A helical minibinder against a CopG-like ribbon-helix-helix protein

How can a small helical protein recognize a surface on which exposed hydrocarbon lies close to charged and polar groups? It must cover the nonpolar side chains without depriving their neighbours of water or a suitable partner. The target that poses this problem is a ribbon-helix-helix CopG domain-containing protein from unclassified Bicaudaviridae, and the binder has 69 residues. All structures and binding effects described here are model predictions, not experimental findings.

Target sequence: MGKRIVSFRIERSAIELIDLKNQNRSSVIRDAINYLIQEGITNDDILKIALSIPIDEKKQASVKIDEETLDRLKQIAEENNIQVSELIRIAIWKLLLKEGAVSFAN

Starting binder sequence: SEEERNEKERKEAYELLKEVEELMKKSGAYDENLLKMLKQFIDAAKSEDDFEHAEFILKFMINKLRKKQ

The binder's third helix makes most of the contacts. Its F56, I57, F60 and M61 cover a patch formed by the target's I46, L47, A50, L51 and I82, with charged residues at either end. From the second helix, binder L34 and M37 reach target L51, and binder F41 reaches target I55. Each mutant is made from the running best, initially this design, and compared with it. Substitutions always refer to the binder.

The first mutant is D49N. The aspartate forms a salt bridge with target R9, lies against target K58 and hydrogen bonds to its backbone. Predicted binding is weaker, and the starting design is kept. Asparagine only grazes the target's R9, D56, E57 and K58. Since it has nearly the shape of aspartate, the missing negative charge is a likely cause.

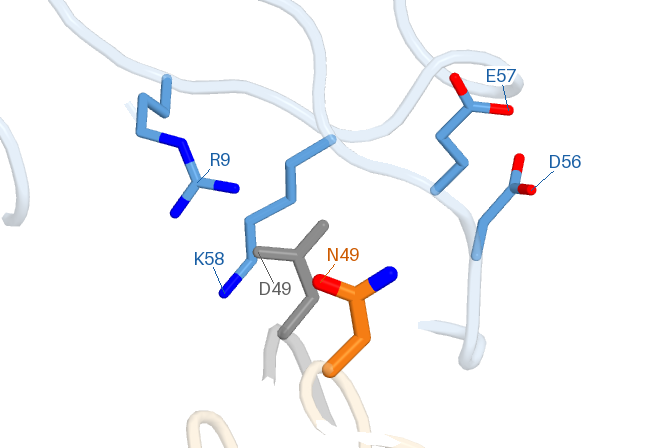
D49N beside target R9, D56, E57 and K58, with the old side chain in gray, the new one in orange and target residues in blue. Only one of the repeated predictions is pictured each time, with dashes for its possible hydrogen bonds; the description keeps to bonds found in a majority of the models.

K18D reverses a charge on the first helix, where the lysine has no lasting contact with the target. It is predicted to be tolerated, without gain, and is not retained. The aspartate also stays clear of the target, which probably explains the indifference.

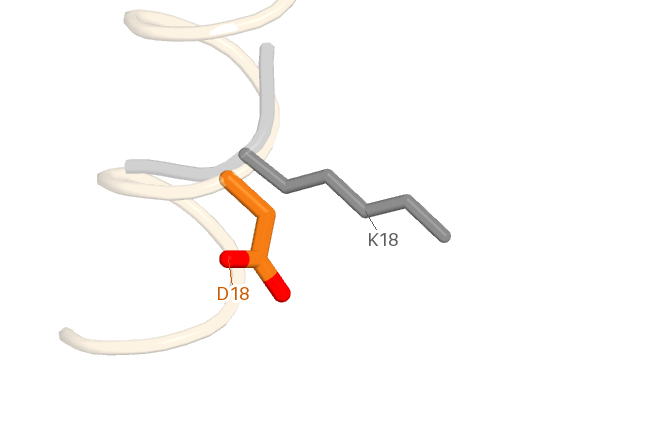
K18D, with no target residue near enough to be drawn.

F60H replaces a phenyl ring that rests against the target's N43, I46, L47 and I82. The substitution is predicted to be severely damaging and is dropped. Histidine keeps the first three neighbours and hydrogen bonds to the N43 backbone, but loses I82, while binder K64 slips off N43. In this setting, the new bond apparently cannot repay the loss of nonpolar contact.

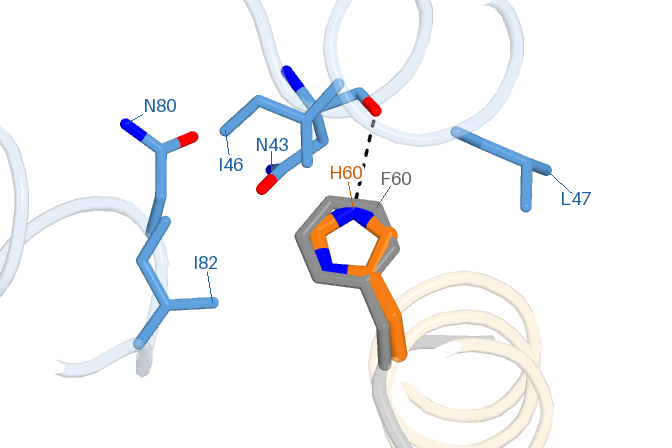
F60H among target N43, I46, L47, N80 and I82.

One helical turn away, F56L alters the ring that covers target A50, I82 and E86. This mutant ranks lower. Leucine hardly reaches those residues, and other contacts lapse, including the hydrogen bond from binder D49 and the salt bridge from binder E52 to target K58. Being hydrophobic seems insufficient here without the breadth of phenylalanine.

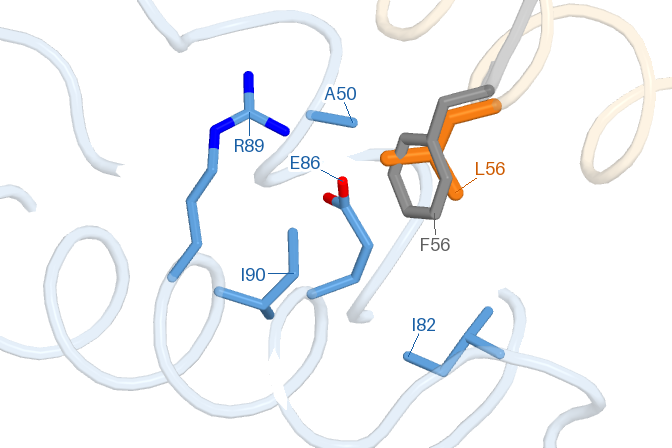
F56L with target A50, I82, E86, R89 and I90.

F56H puts an imidazole in place of the same ring over target A50, I82 and E86. It is expected to reduce affinity sharply, and F56 stays. The mutant has no reliable bound structure to inspect. Taken with the leucine result, this suggests that the position needs both size and nonpolar character.

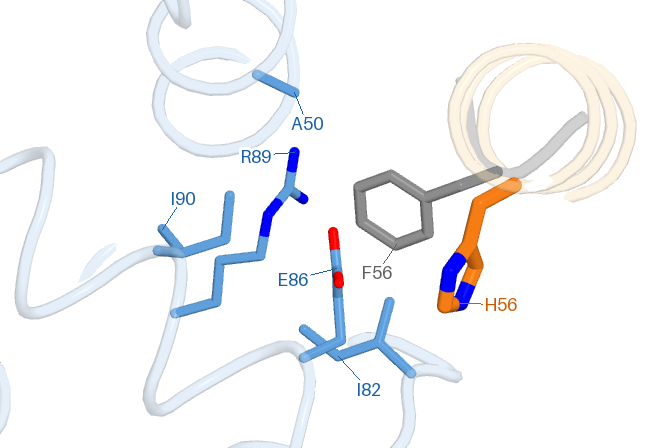
F56H with target A50, I82, E86, R89 and I90.

On the second helix, L34M changes a leucine that touches target L51. Predicted binding is essentially unchanged, so leucine is kept. Methionine touches L51 too, and binder F41 and D50 pick up contacts with target L51 and I55, respectively, to no evident benefit. Either nonpolar side chain appears adequate.

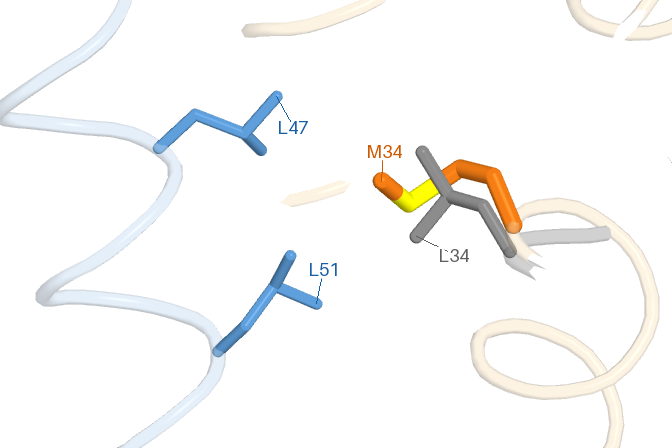
L34M near target L47 and L51.

D49N+D50M+H53N+F60K changes much of the third helix. D49 engages target R9 and K58, D50 brushes target I55, and F60 covers the nonpolar patch. H53 lies against target A50 and I53, with hydrogen bonds to the A50 backbone and to R89. The mutant ranks far lower and cannot be placed on the target with confidence. D49N is unfavourable alone, and a lysine among nonpolar residues is plausibly costly, but the blame cannot be apportioned.

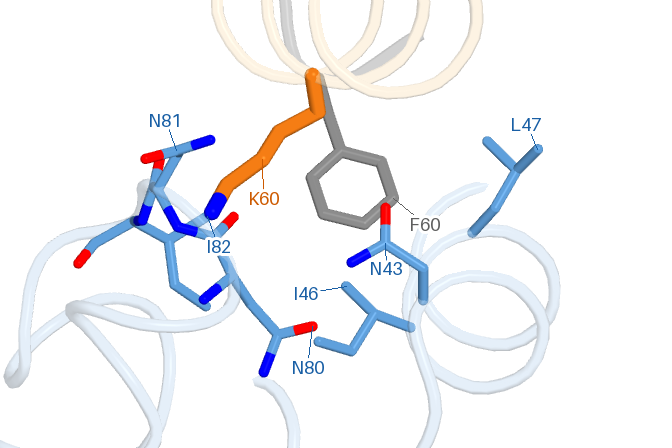
F60K, with the mutant laid onto the earlier design's pose, among target N43, I46, L47, N80, N81 and I82.

F60W enlarges the ring that sits among target N43, I46, L47 and I82. It is expected to hurt greatly and is discarded. No dependable pose emerges, so the cause is uncertain, though the indole may be too bulky for this space.

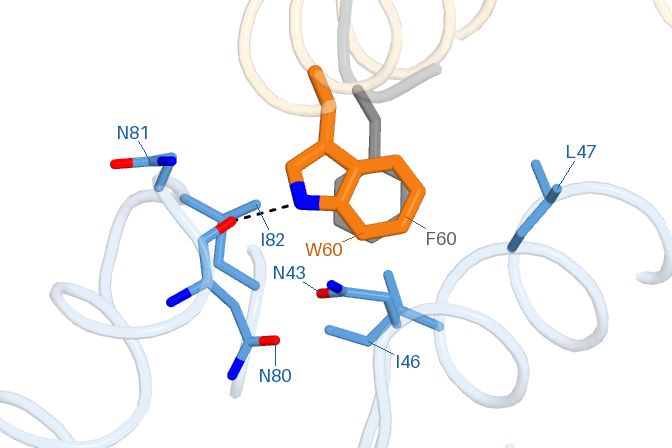
F60W among target N43, I46, L47, N80, N81 and I82.

F41L trades an aromatic side chain that leans on target I55 for an aliphatic one. The substitution is predicted to be advantageous, and this mutant becomes the running best. Leucine still leans on I55, while binder H53 loses its packing against target A50. The contacts do not explain the gain; leucine may simply fit more easily beside the target's loop.

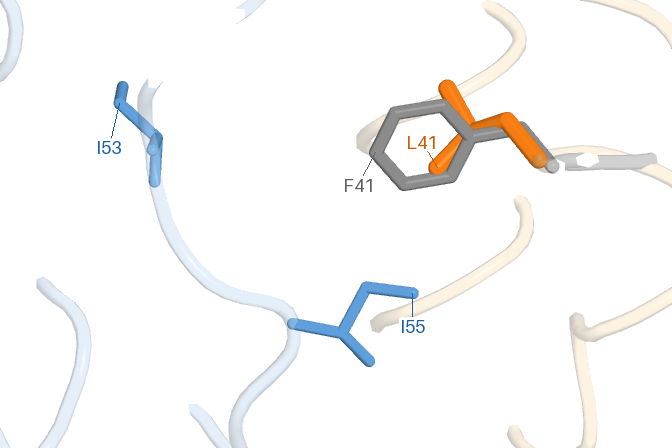
F41L beside target I53 and I55.

E52D+F60L+N63V+K67E is built on this new background. E52 forms salt bridges with target R9 and K58, F60 fills its usual site, N63 touches target N81, and K67 skims target E79 and N81. Predicted binding is weaker, and none of the substitutions is kept. D52 scarcely reaches K58, L60 retains only I46 and L47, V63 stays on N81, and E67 has no stable contact. Shorter side chains at 52 and 60 could both contribute, although neither is tested alone.

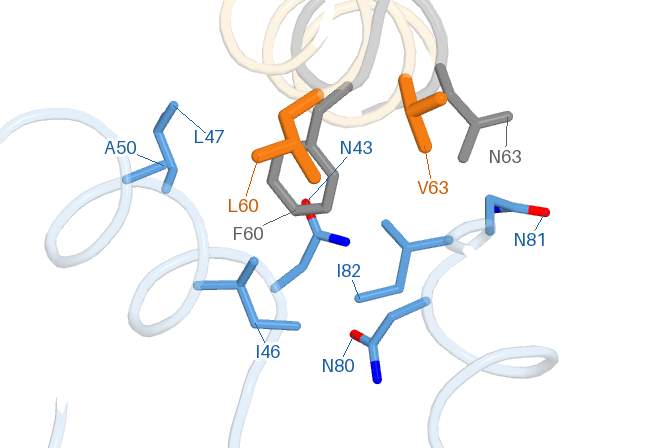
F60L and N63V with target N43, I46, L47, A50, N80, N81 and I82.

L34S+F60M+N63F+K64E again replaces F60 and N63, together with L34, which touches target L51, and K64, which lies against target N43 and forms a salt bridge with D44. The combination is predicted to be highly damaging and is rejected. S34 leaves L51, M60 holds only I46 and I82, and F63 spreads over N43, N80 and N81. E64 brings a negative charge close to D44. That repulsion and the lost nonpolar contacts are both plausible contributors.

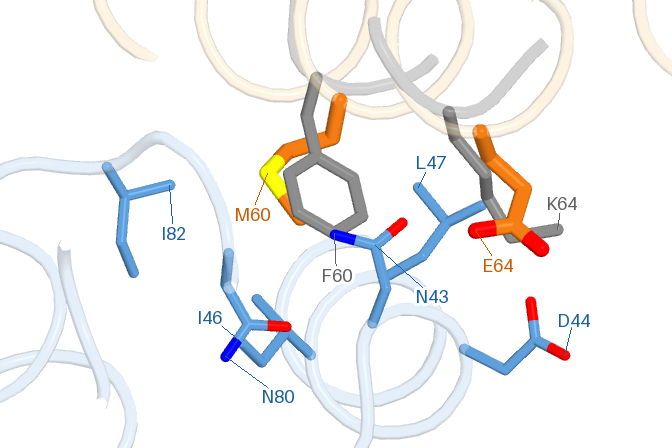
F60M and K64E with target N43, D44, I46, L47, N80 and I82.

D50H replaces an aspartate that only brushes the target's I55 and D56. It is expected to enhance affinity, and it joins F41L in the running best. Histidine settles against both residues and hydrogen bonds to target E57. The likely benefit is twofold: a negative charge is removed from beside an acidic loop, and a group that can bond to the loop takes its place.

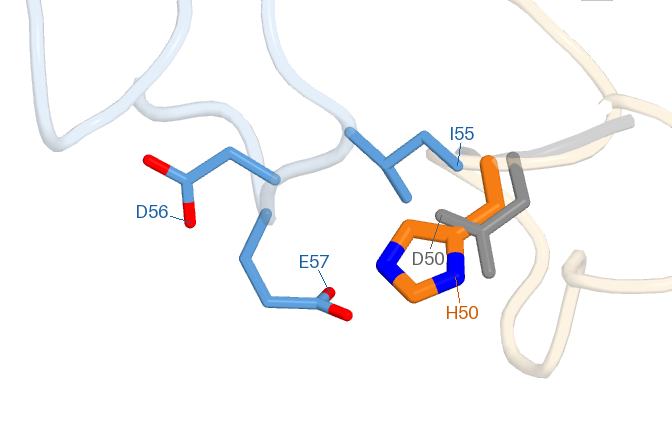
D50H against target I55, D56 and E57.

L38R+L41V+A44H+D49E acts largely around the same loop. L38 grazes target L51, L41 rests on target I55, and A44 is just within reach of I55. D49 engages target R9 and K58 while lying close to the like-charged E57. This mutant ranks much lower and is set aside. R38 and V41 make no lasting contact, although H44 reaches I55. E49 lies along I55, D56 and E57 without the R9 salt bridge, while binder H50 loses its packing on the loop and L34 leaves L51. The interface appears to shift, with no single substitution identifiable as the cause.

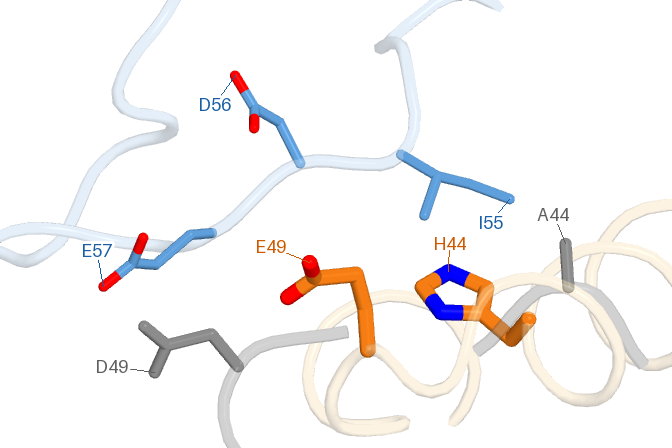
D49E and A44H with target I55, D56 and E57, the old binder laid onto the new pose.

F60H now returns on the background of L41 and H50, where the phenyl ring still touches target N43, I46, L47 and I82. It is expected to reduce affinity and is not adopted. Histidine again gains the N43 backbone hydrogen bond and gives up I82. The penalty is smaller than before, perhaps because binder F56 now extends onto target I46.

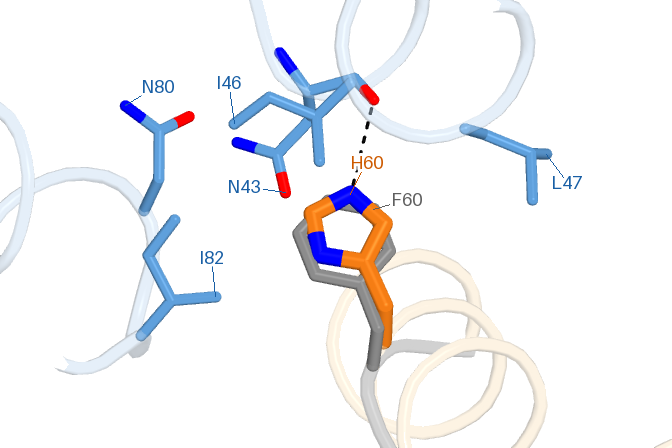
F60H on the L41 and H50 background, among target N43, I46, L47, N80 and I82.

M37Q+H50N+F60H+K64M combines that substitution with changes elsewhere. M37 touches target L51, H50 engages the target's loop from I55 to E57, and K64 lies against target N43 and pairs with D44. Predicted binding is stronger, and the whole set enters the running best. Q37 only skims L51, and N50 keeps I55 while hydrogen bonding to the D56 backbone. H60 makes the same contacts as before. M64 gives up the salt bridge but lies across N43, D44 and L47, and binder E52 comes close to the like-charged target E86.

Because F60H alone ranks lower, something in the accompanying substitutions must offset it or change its effect. The added cover of target L47 by M64 is one candidate, but no mutant isolates it.

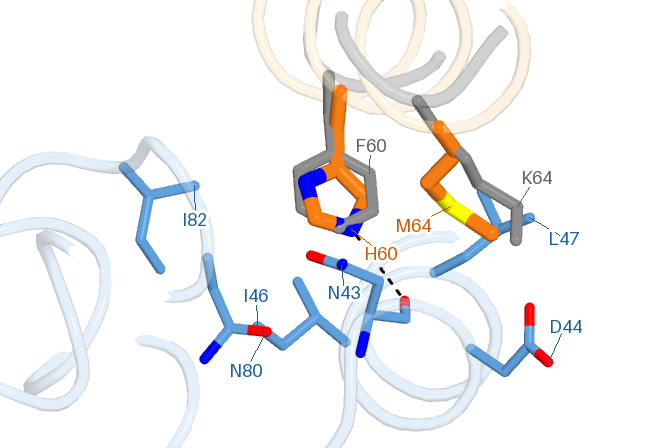
F60H and K64M with target N43, D44, I46, L47, N80 and I82.

D49N is then made in this background, where the aspartate pairs with target R9, touches E57 and K58, and bonds to the K58 backbone. It is predicted to be damaging, so D49 remains. Asparagine has no persistent contact, and binder L34 loses target L51. Binder E52 picks up R9, apparently without making up the loss. The agreement between the two backgrounds supports a role for the charge at 49.

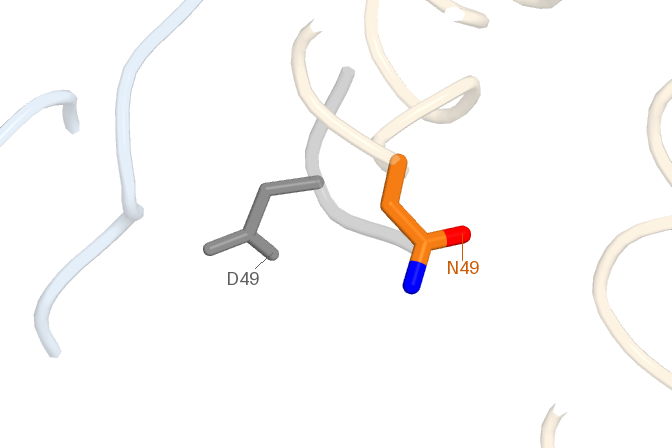
D49N, with the old binder laid onto the new pose and no target residue near enough to be drawn.

E9R reverses the charge of a first-helix glutamate that makes no stable contact with the target. The mutant ranks about level and is not carried forward. Arginine likewise finds no partner, and although binder E52 is no longer close to target E86, no benefit is evident. Like position 18, this one seems to lie outside the interface.

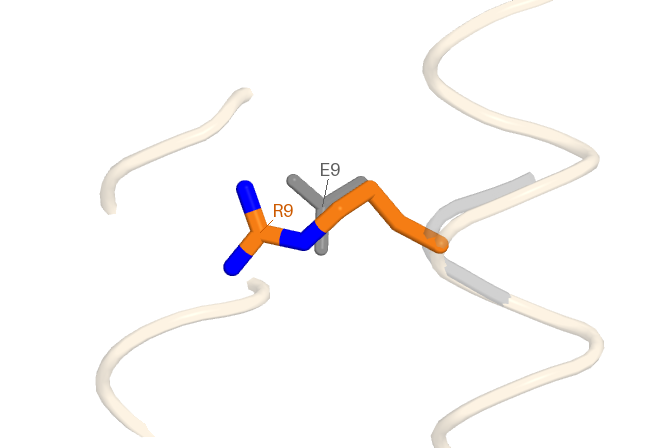
E9R, with no target residue near enough to be drawn.

Q37L+D49E+H53Y+K67N changes both peripheral and well-connected residues. Q37 skims target L51, and K67 skims target N43, E79 and N81. D49 holds target R9 and K58, while H53 lies against target A50 and I53 and bonds to the A50 backbone and R89. The combination is expected to hurt badly and is dropped. It yields no trustworthy pose. Longer side chains at 49 and 53 may disrupt closely spaced polar interactions, but this remains conjecture.

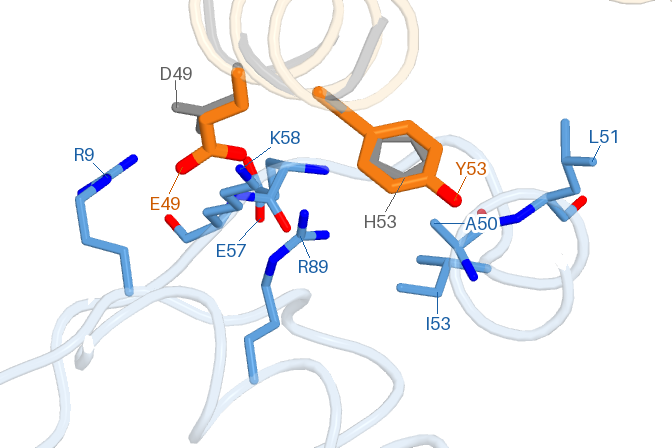
H53Y and D49E, with the mutant laid onto the earlier design's pose, beside target R9, A50, L51, I53, E57, K58 and R89.

The best design overall therefore carries M37Q+F41L+D50N+F60H+K64M relative to the start. Its predicted binding is much stronger, and its interface is modelled with confidence.

Final binder sequence: SEEERNEKERKEAYELLKEVEELMKKSGAYDENLLKQLKQLIDAAKSEDNFEHAEFILKHMINMLRKKQ

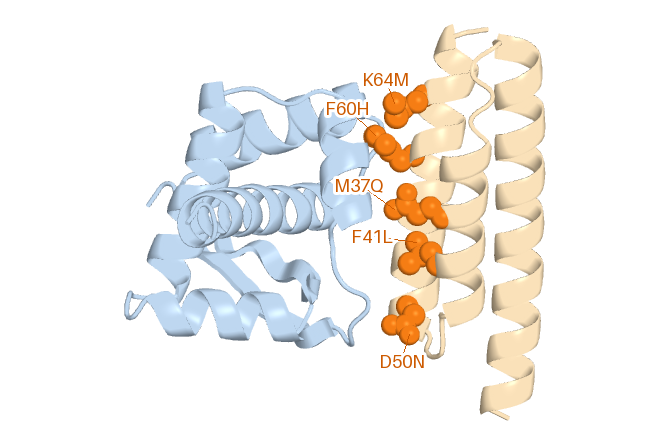
The whole final complex, with the target in pale blue, the binder in pale orange and the side chains that differ from the start as orange spheres.

For this target, the predictions favor a helix that covers the nonpolar patch and is anchored by polar contacts at its edge. Binder position 56 prefers phenylalanine to leucine or histidine, and finally touches target I46, A50, I82, E86 and I90. Binder I57 and M61 cover target A50, L51 and L47, though neither is varied. Position 60 prefers phenylalanine to histidine or tryptophan when changed alone; histidine comes out ahead only in the company of Q37, N50 and M64. On the second helix, leucine or methionine suits position 34 against target L51, and leucine is favored at 41 against target I55.

Among the polar contacts, the predictions favor aspartate at binder position 49, facing target R9 and K58, and a hydrogen-bonding side chain such as histidine or asparagine at 50, beside the acidic loop. Binder H53 and E52 are worth keeping, although they are replaced only in combinations. The changes to avoid are neutralizing 49, making 56 smaller or polar, enlarging 60 and, more tentatively, placing an acid at 64 next to target D44. Charge reversals at binder positions 9 and 18 make little predicted difference.